Interviewer: A glycine, with no side chain to cover its backbone, sits near the end of a helix at this site. The target is S-adenosylmethionine tRNA ribosyltransferase from Alphaproteobacteria: MSPGRADIRAALLALAARRGPGKTFCPSEVARGLAADWRALMPEIRAEAARLQAEGHLQGFQRGRPVDPATARGPIRLGLPRG

The binder starts as this nanobody: QVQLVESGGGLVQPGGSLRLSCAASGFTFSAEDVKGIGWFRQAPGQGLEAVAAIHWYFGLTYYADSVKGRFTISRDNSKNTLYLQMNSLRAEDTAVYYCAASGDFRLYSERRVLYWGQGTLVTVSS

Computed backbone of the complex, before any changes:
């Protein structure tokens, strides 16, 4: 069975909590932990990251600036919300 | 290579408790194909049933409905050992319990298991 939305959500939150405030991680770290064909999972991971950001549980960053994980082009980082 | 060695099986009364252990050795970078580790069981004359699993990296846990609230899976970071705490045991829990390391972190299919232990017998007898 492939990873579902609940698996992705739980993994994103677990990694954000492990890194702690002020630290970031690459979304691909979540994908690689959940699936062998991890690249195929990346769109779903970014979509769930965006939902978590709207809920105030996660935040996307690109070159140190806040971004929308669902729409930003190119590599992003994720982490706990600042402030 | 990964080796999985179970212990802690035995005879216990209904309502009792038992703690199974699974000592893992040979766990290396090649074991990054392992996504989950956990327990299957096989009662006499029955097929294999996934009991409980823990995600190797994220530590997320999964349980069969038949054991939720009674069994707890955990891992000791320092000993490379997996545990299954079994409480409120019932006759229906009688089975050989197998430790398994799998490419499927939920252990939905035994066909995804990469490494098996040899099993430990649990007998719940009134």
């Amino acid at each position: 069975m492939s990873p579902g939305r609940a698996d992705i959500r739980a993994a994103l939150l677990a990694l954000a909590a492990r890194r702690g405030p002020g630290k970031t991680f690459c979304p691909s770290e979540v994908a690689r932990g959940l699936a062998a064909d991890w690249r195929a999972l990346m769109p779903e991971i970014r979509a769930e990251a965006a939902r978590l950001q709207a809920e105030g549980h996660l935040q996307g960053f690109q070159r140190g600036r806040p971004v929308d994980p669902a729409t930003a082009r190119g590599p992003i980082r994720l982490g706990l919300p600042r402030g | 290579q990964v080796q999985l060695v179970e212990s802690g099986g035995g005879l216990v009364q209904p309502g009792g408790s038992l703690r199974l252990s699974c000592a893992a050795s040979g766990f290396t970078f090649s074991a990054e194909d392992v996504k989950g580790i956990g327990w299957f069981r096989q009662a006499p004359g029955q097929g294999l049933e996934a009991v409980a699993a823990i995600h190797w990296y994220f530590g997320l846990t999964y349980y069969a409905d038949s054991v939720k609230g009674r069994f707890t899976i955990s891992r000791d970071n320092s000993k490379n050992t997996l545990y299954l705490q079994m409480n409120s045991l019932r006759a229906e829990d009688t089975a050989v319990y197998y430790c398994a390391a799998s490419g499927d972190f939920r252990l939905y299919s035994e066909r995804r298991v990469l490494y098996w232990g040899q099993g430990t017998l649990v007998t719940v007898s009134s």

Designer: That glycine is target Gly33. Nothing here is measured: structures and effects on binding are all computed. Numbering is sequential along each chain, without an antibody scheme, and each mutant is built on the incumbent, the best binder so far.

Interviewer: In CDR2, would p.Tyr57Arg cost the binder grip?

Designer: Yes, its predicted grip loosens. Tyr57 hydrogen-bonds to target Glu29 and, through its own backbone, to target Arg18. The mutant has no reliable pose, so repulsion from Arg18 is only a guess.

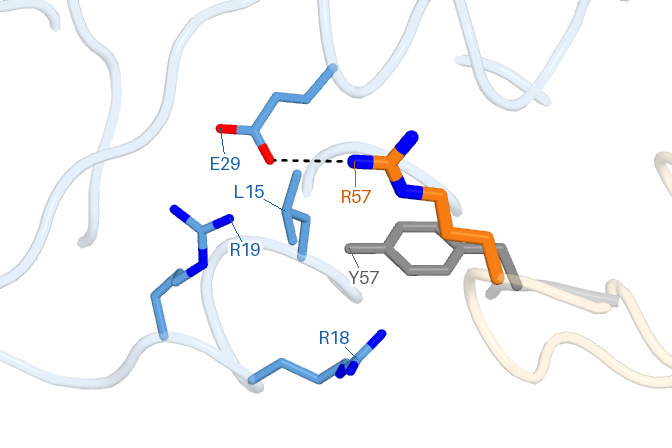
Binder p.Tyr57Arg is shown with the old side chain gray, the new one orange, and target residues including Arg18 and Glu29 blue. In every panel, a dashed line is a polar contact in that particular model; some don't hold up in repeat predictions, and the text doesn't count them.

Interviewer: Would p.Phe58Arg bind any differently from the incumbent?

Designer: Yes, more weakly, as modelled. Phe58 in CDR2 rests against target Ala11, Val30, Gly33 and Leu34. Arginine's placement is uncertain, but a charge probably suits that nonpolar patch poorly.

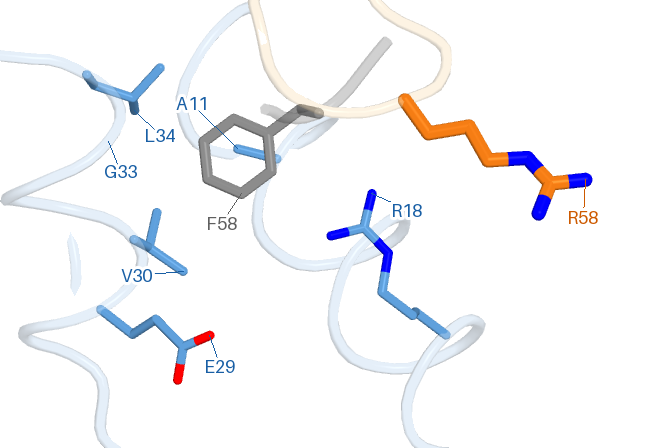
Binder p.Phe58Arg is overlaid on the earlier pose, by target Ala11, Val30 and Leu34.

Interviewer: Is p.Leu60Ile predicted to be the better binder?

Designer: No, predicted comparable, so Leu60 stays. This CDR2 leucine touches target Ala10; isoleucine also reaches Ala11, without evident benefit.

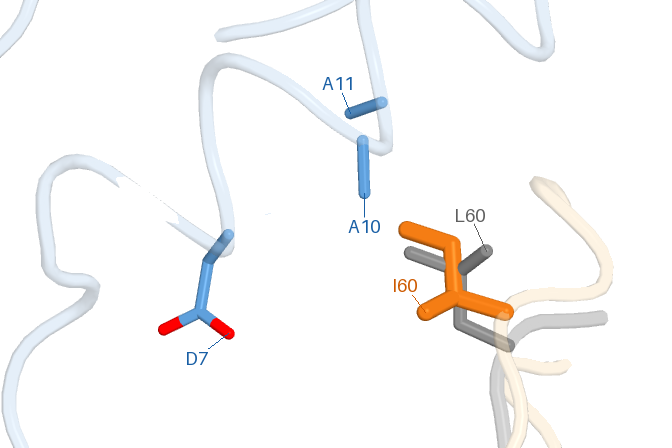
Binder p.Leu60Ile appears with target Ala10 and Ala11.

Interviewer: Would a p.Leu60His/p.Phe105Arg mutant lose grip?

Designer: Yes, it is expected to. Leu60 meets target Ala10, while Phe105 in CDR3 covers target Pro3, Asp7 and Leu34. Both hydrophobic side chains turn polar, but the new pose is unclear and neither can be blamed alone.

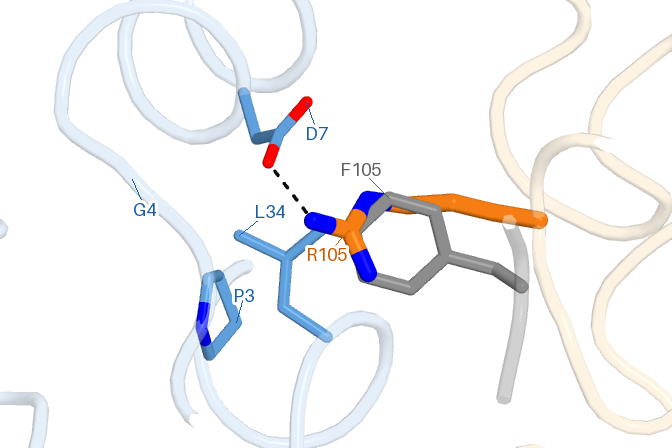
Binder p.Phe105Arg appears with target Pro3, Asp7 and Leu34.

Interviewer: Would p.His55Phe/p.Tyr108Leu change binding?

Designer: Yes, predicted binding weakens. His55 in CDR2 hydrogen-bonds to the backbone of target Gly33, and Tyr108 in CDR3 lies against target Met1. Phenylalanine cannot supply that bond, which may matter, though no dependable structure emerges.

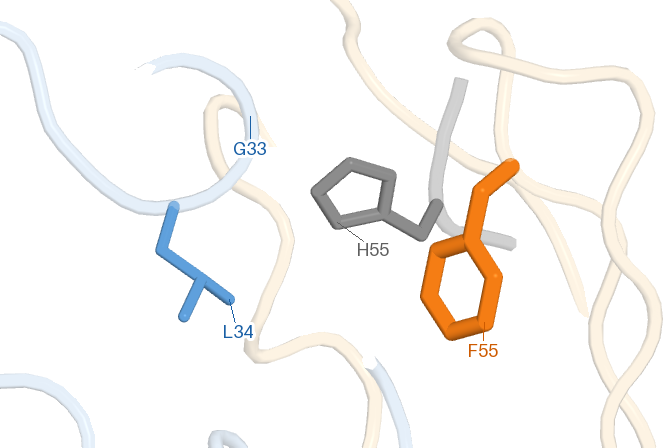
Binder p.His55Phe appears with target Gly33 and Leu34.

Interviewer: Is p.Tyr57Gly/p.Tyr62Asn predicted to bind better?

Designer: No, predicted worse. Glycine removes the side chain that bonds to target Glu29, while binder Tyr62 only grazes target Asp7. The new contacts are unresolved, and the two effects cannot be separated.

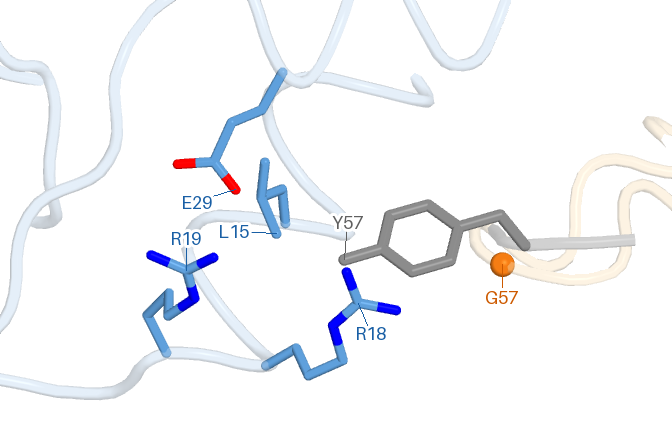
Binder p.Tyr57Gly appears with target Arg18 and Glu29.

Interviewer: Would p.Tyr57Arg/p.Arg106His loosen the hold?

Designer: Yes, the modelled hold loosens, with no settled pose. Arg106 in CDR3 forms a salt bridge with target Asp7, which mostly neutral histidine would struggle to keep. But p.Tyr57Arg already fares worse alone, so the bridge's value is unknown.

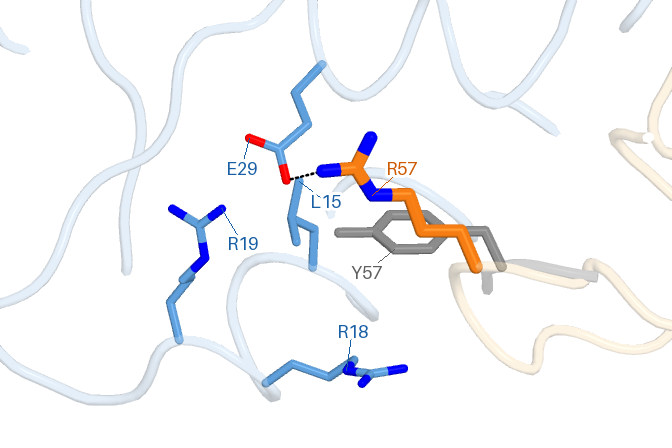
Binder p.Tyr57Arg appears with target Leu15, Arg18, Arg19 and Glu29.

Interviewer: Would p.Phe105Thr bind any differently?

Designer: Yes, more weakly in the prediction. Threonine is probably too small to replace the ring across target Pro3, Asp7 and Leu34, although its own position is uncertain.

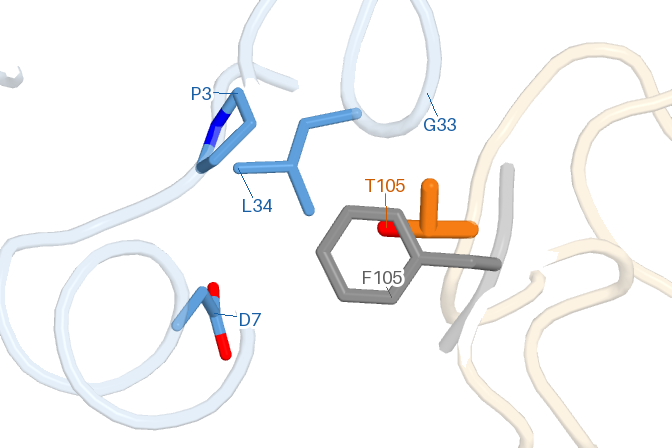
Binder p.Phe105Thr appears with target Pro3, Asp7 and Leu34.

Interviewer: Is p.Lys35Thr/p.Leu60Asn expected to beat the incumbent?

Designer: No, predicted worse. Lys35 in CDR1 hydrogen-bonds to the backbone of target Arg32. Threonine may fall short, or asparagine may suit target Ala10 less than leucine does; there is no trustworthy pose to consult.

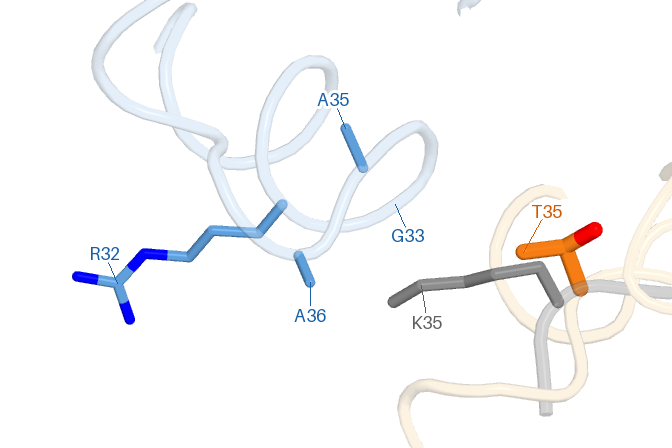
Binder p.Lys35Thr appears with target Arg32 and Gly33.

Interviewer: Would p.Tyr62Arg lose grip?

Designer: Yes, its computed grip slackens. Tyr62 in CDR2 merely brushes target Asp7, and arginine, despite its complementary charge, cannot be placed reliably. The contacts don't explain this result.

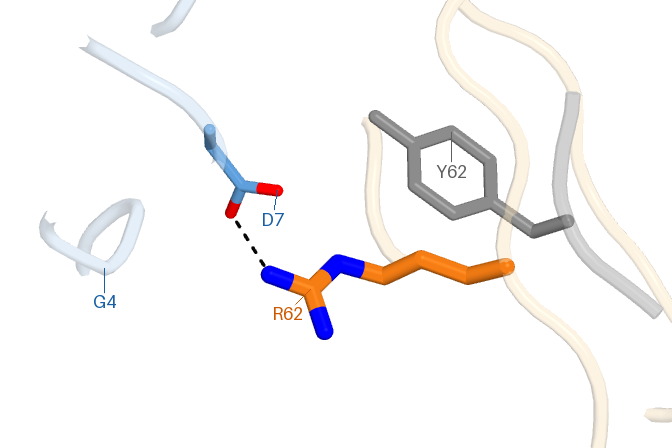
Binder p.Tyr62Arg appears with target Gly4 and Asp7.

Interviewer: Would p.Phe58Trp alter binding?

Designer: Yes, it is predicted to weaken. The patch around target Ala11, Val30, Gly33 and Leu34 accommodates phenylalanine and may lack room for a larger ring system, though the mutant's geometry is unresolved.

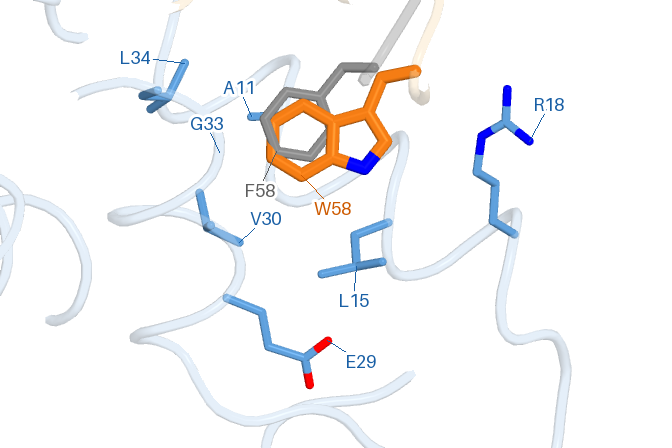
Binder p.Phe58Trp appears with target Ala11, Val30 and Leu34.

Interviewer: Is p.Asp33Ser/p.Lys35Tyr predicted to be the better binder?

Designer: Yes, predicted better, and it replaces the starting design as incumbent. Tyr35 trades lysine's bond to target Arg32 for packing along Gly33, Leu34 and Ala35 and a hydrogen bond to Ala36's backbone. Binder Arg106 gains a bond to target Met1's backbone. Binder position 33 has no steady contact either way, so tyrosine's wider coverage is a plausible cause, but it isn't isolated.

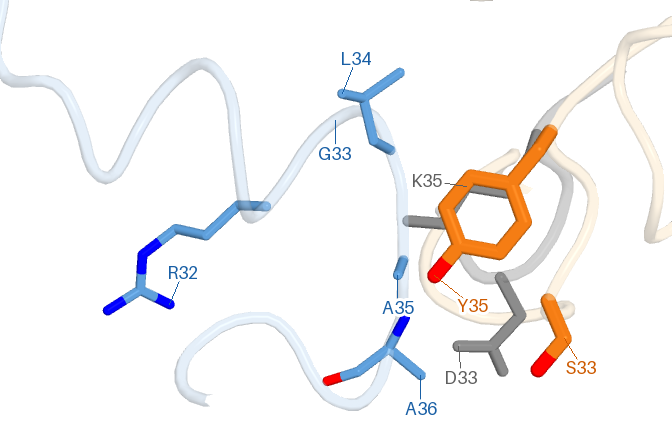
Binder p.Asp33Ser/p.Lys35Tyr appears with target Arg32 through Ala36.

Interviewer: Would adding p.His55Asn cost grip?

Designer: No, the predicted grip tightens, and the mutation is kept. Asparagine preserves the hydrogen bond to target Gly33's backbone. Binder Tyr35 now leans on target Ala36 and binder Tyr57 on target Gly33, while Arg106 loses its bond to target Met1. Perhaps the smaller side chain lets its neighbours settle closer.

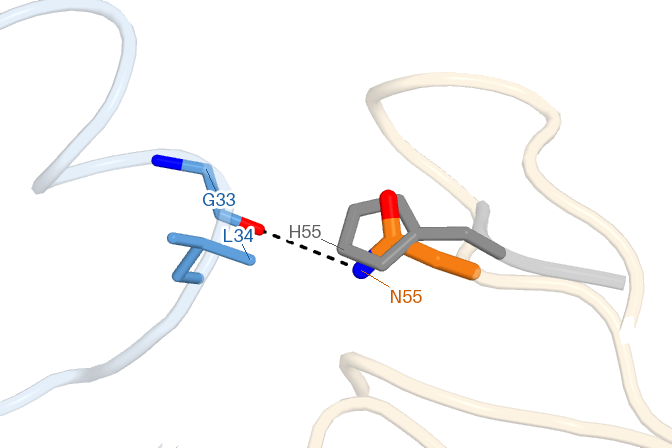
Binder p.His55Asn appears with target Gly33 and Leu34.

Interviewer: Would p.Phe58Tyr/p.Phe105Asn bind differently from this incumbent?

Designer: Yes, far more weakly, as modelled. Tyr58 gains hydrogen bonds to the backbone of target Glu29 and Val30 but loses packing against Leu15 and Val30. Asn105 keeps target Pro3 and Leu34 but drops Asp7, and binder Tyr57 stops packing against target Glu29. The new bonds apparently don't repay the lost packing.

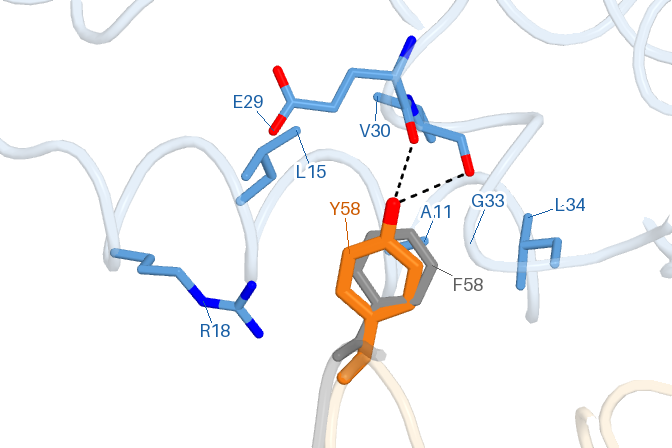
Binder p.Phe58Tyr appears with target Leu15, Glu29 and Val30.

Interviewer: Is p.Asn55Glu/p.Tyr108Ala predicted to bind better?

Designer: No, predicted far worse, with no clear pose. Charged glutamate cannot donate a hydrogen bond to target Gly33's backbone. Alanine removes a side chain that touches target Met1 and, in this incumbent, bonds to target Asp7. Either loss could matter.

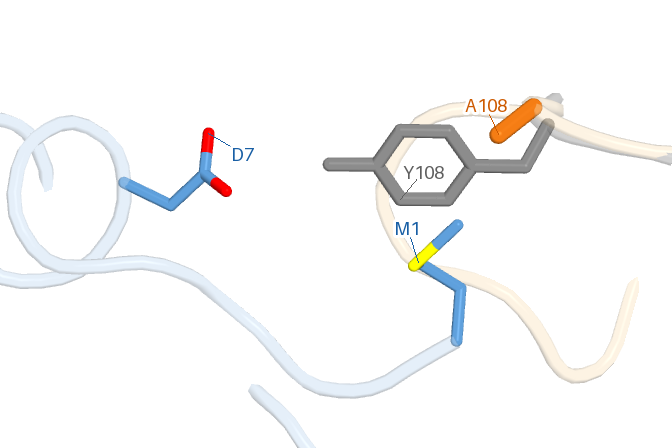
Binder p.Tyr108Ala is overlaid on the earlier pose, by target Met1 and Asp7.

Interviewer: Would p.Leu60Val/p.Phe105Leu lose hold of the target?

Designer: Yes, its predicted hold is far looser. Leu60 now spans target Ala10 and Ala11, and Phe105 still covers target Pro3, Asp7 and Leu34. The replacements' contacts are uncertain, but both are smaller, suggesting that hydrophobicity without the matching shape is insufficient.

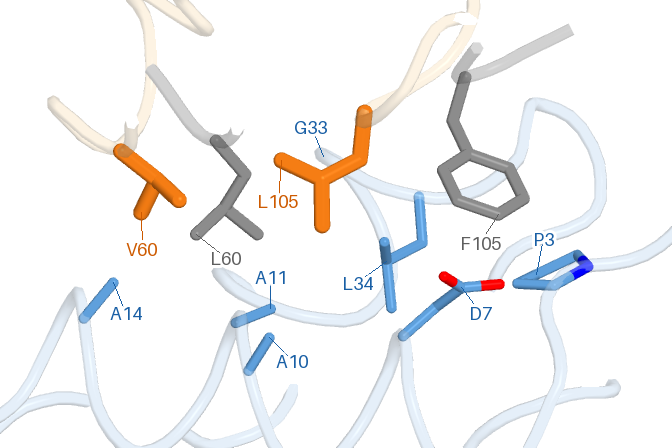
Binder p.Leu60Val/p.Phe105Leu appears with target Pro3, Ala10, Ala11 and Leu34.

Interviewer: Would p.Phe105Trp make any difference?

Designer: Yes, computed binding is weaker. Tryptophan still touches target Asp7 and Leu34 and adds a hydrogen bond to Asp7, but loses Pro3. Phenylalanine's fit against that proline may be worth more than the bond.

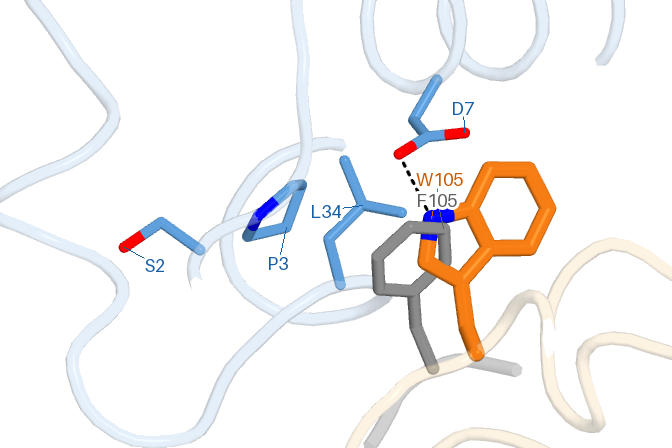
Binder p.Phe105Trp appears with target Pro3, Asp7 and Leu34.

Interviewer: Is p.Tyr35Arg/p.Tyr57Gln predicted to be the better binder?

Designer: Yes, predicted better, and both are kept. Arg35 retains the packing along target Gly33 through Ala36, while its hydrogen bond shifts from Ala36's backbone to Arg32's. Gln57 keeps its backbone bond to target Arg18 but gives up Glu29 and Gly33, and binder Tyr62 gains a bond to target Asp7. Arginine may suit the exposed carbonyls at a helix end, but neither mutation earns the credit alone.

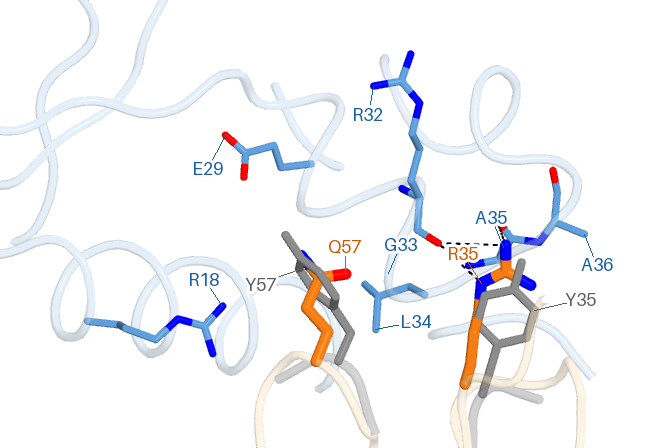
Binder p.Tyr35Arg/p.Tyr57Gln appears with target Arg18, Glu29 and Arg32 through Ala36.

Interviewer: Which design comes out best overall?

Designer: The one carrying p.Asp33Ser/p.Lys35Arg/p.His55Asn/p.Tyr57Gln. It is predicted to bind far better than the start, with moderate confidence in its interface: QVQLVESGGGLVQPGGSLRLSCAASGFTFSAESVRGIGWFRQAPGQGLEAVAAINWQFGLTYYADSVKGRFTISRDNSKNTLYLQMNSLRAEDTAVYYCAASGDFRLYSERRVLYWGQGTLVTVSS

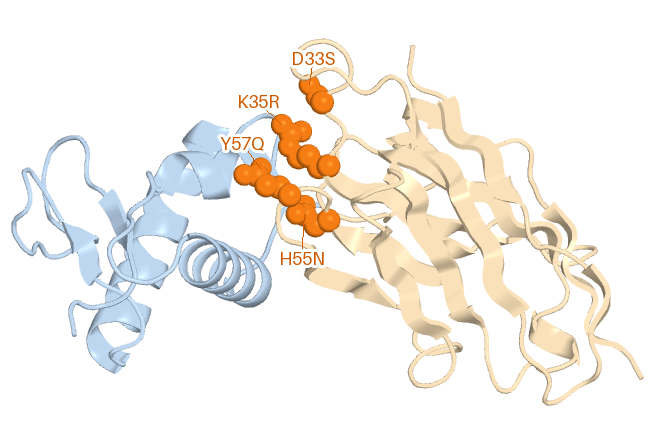
The final complex shows the target pale blue, the binder pale orange, and side chains differing from the start as orange spheres.

Interviewer: What does this target want from a binder?

Designer: The predictions favor phenylalanine at binder position 58, against target Ala11, Leu15, Val30, Gly33 and Leu34, and again at 105, against target Pro3, Asp7 and Leu34. Leucine or isoleucine at 60 covers the nearby target alanines. Around target Gly33, they favor a small hydrogen-bond donor at binder 55 and a long side chain at 35 that both packs and bonds to backbone. Position 57 holds target Arg18 through its backbone and accepts glutamine, at least alongside Arg35. Binder Tyr62 and Tyr108 seem worth keeping by target Asp7 and Met1, though 108 is only changed in pairs. The predictions argue against arginine at binder 57, 58 or 62, and against making either phenylalanine larger, smaller or more polar, even for an extra hydrogen bond.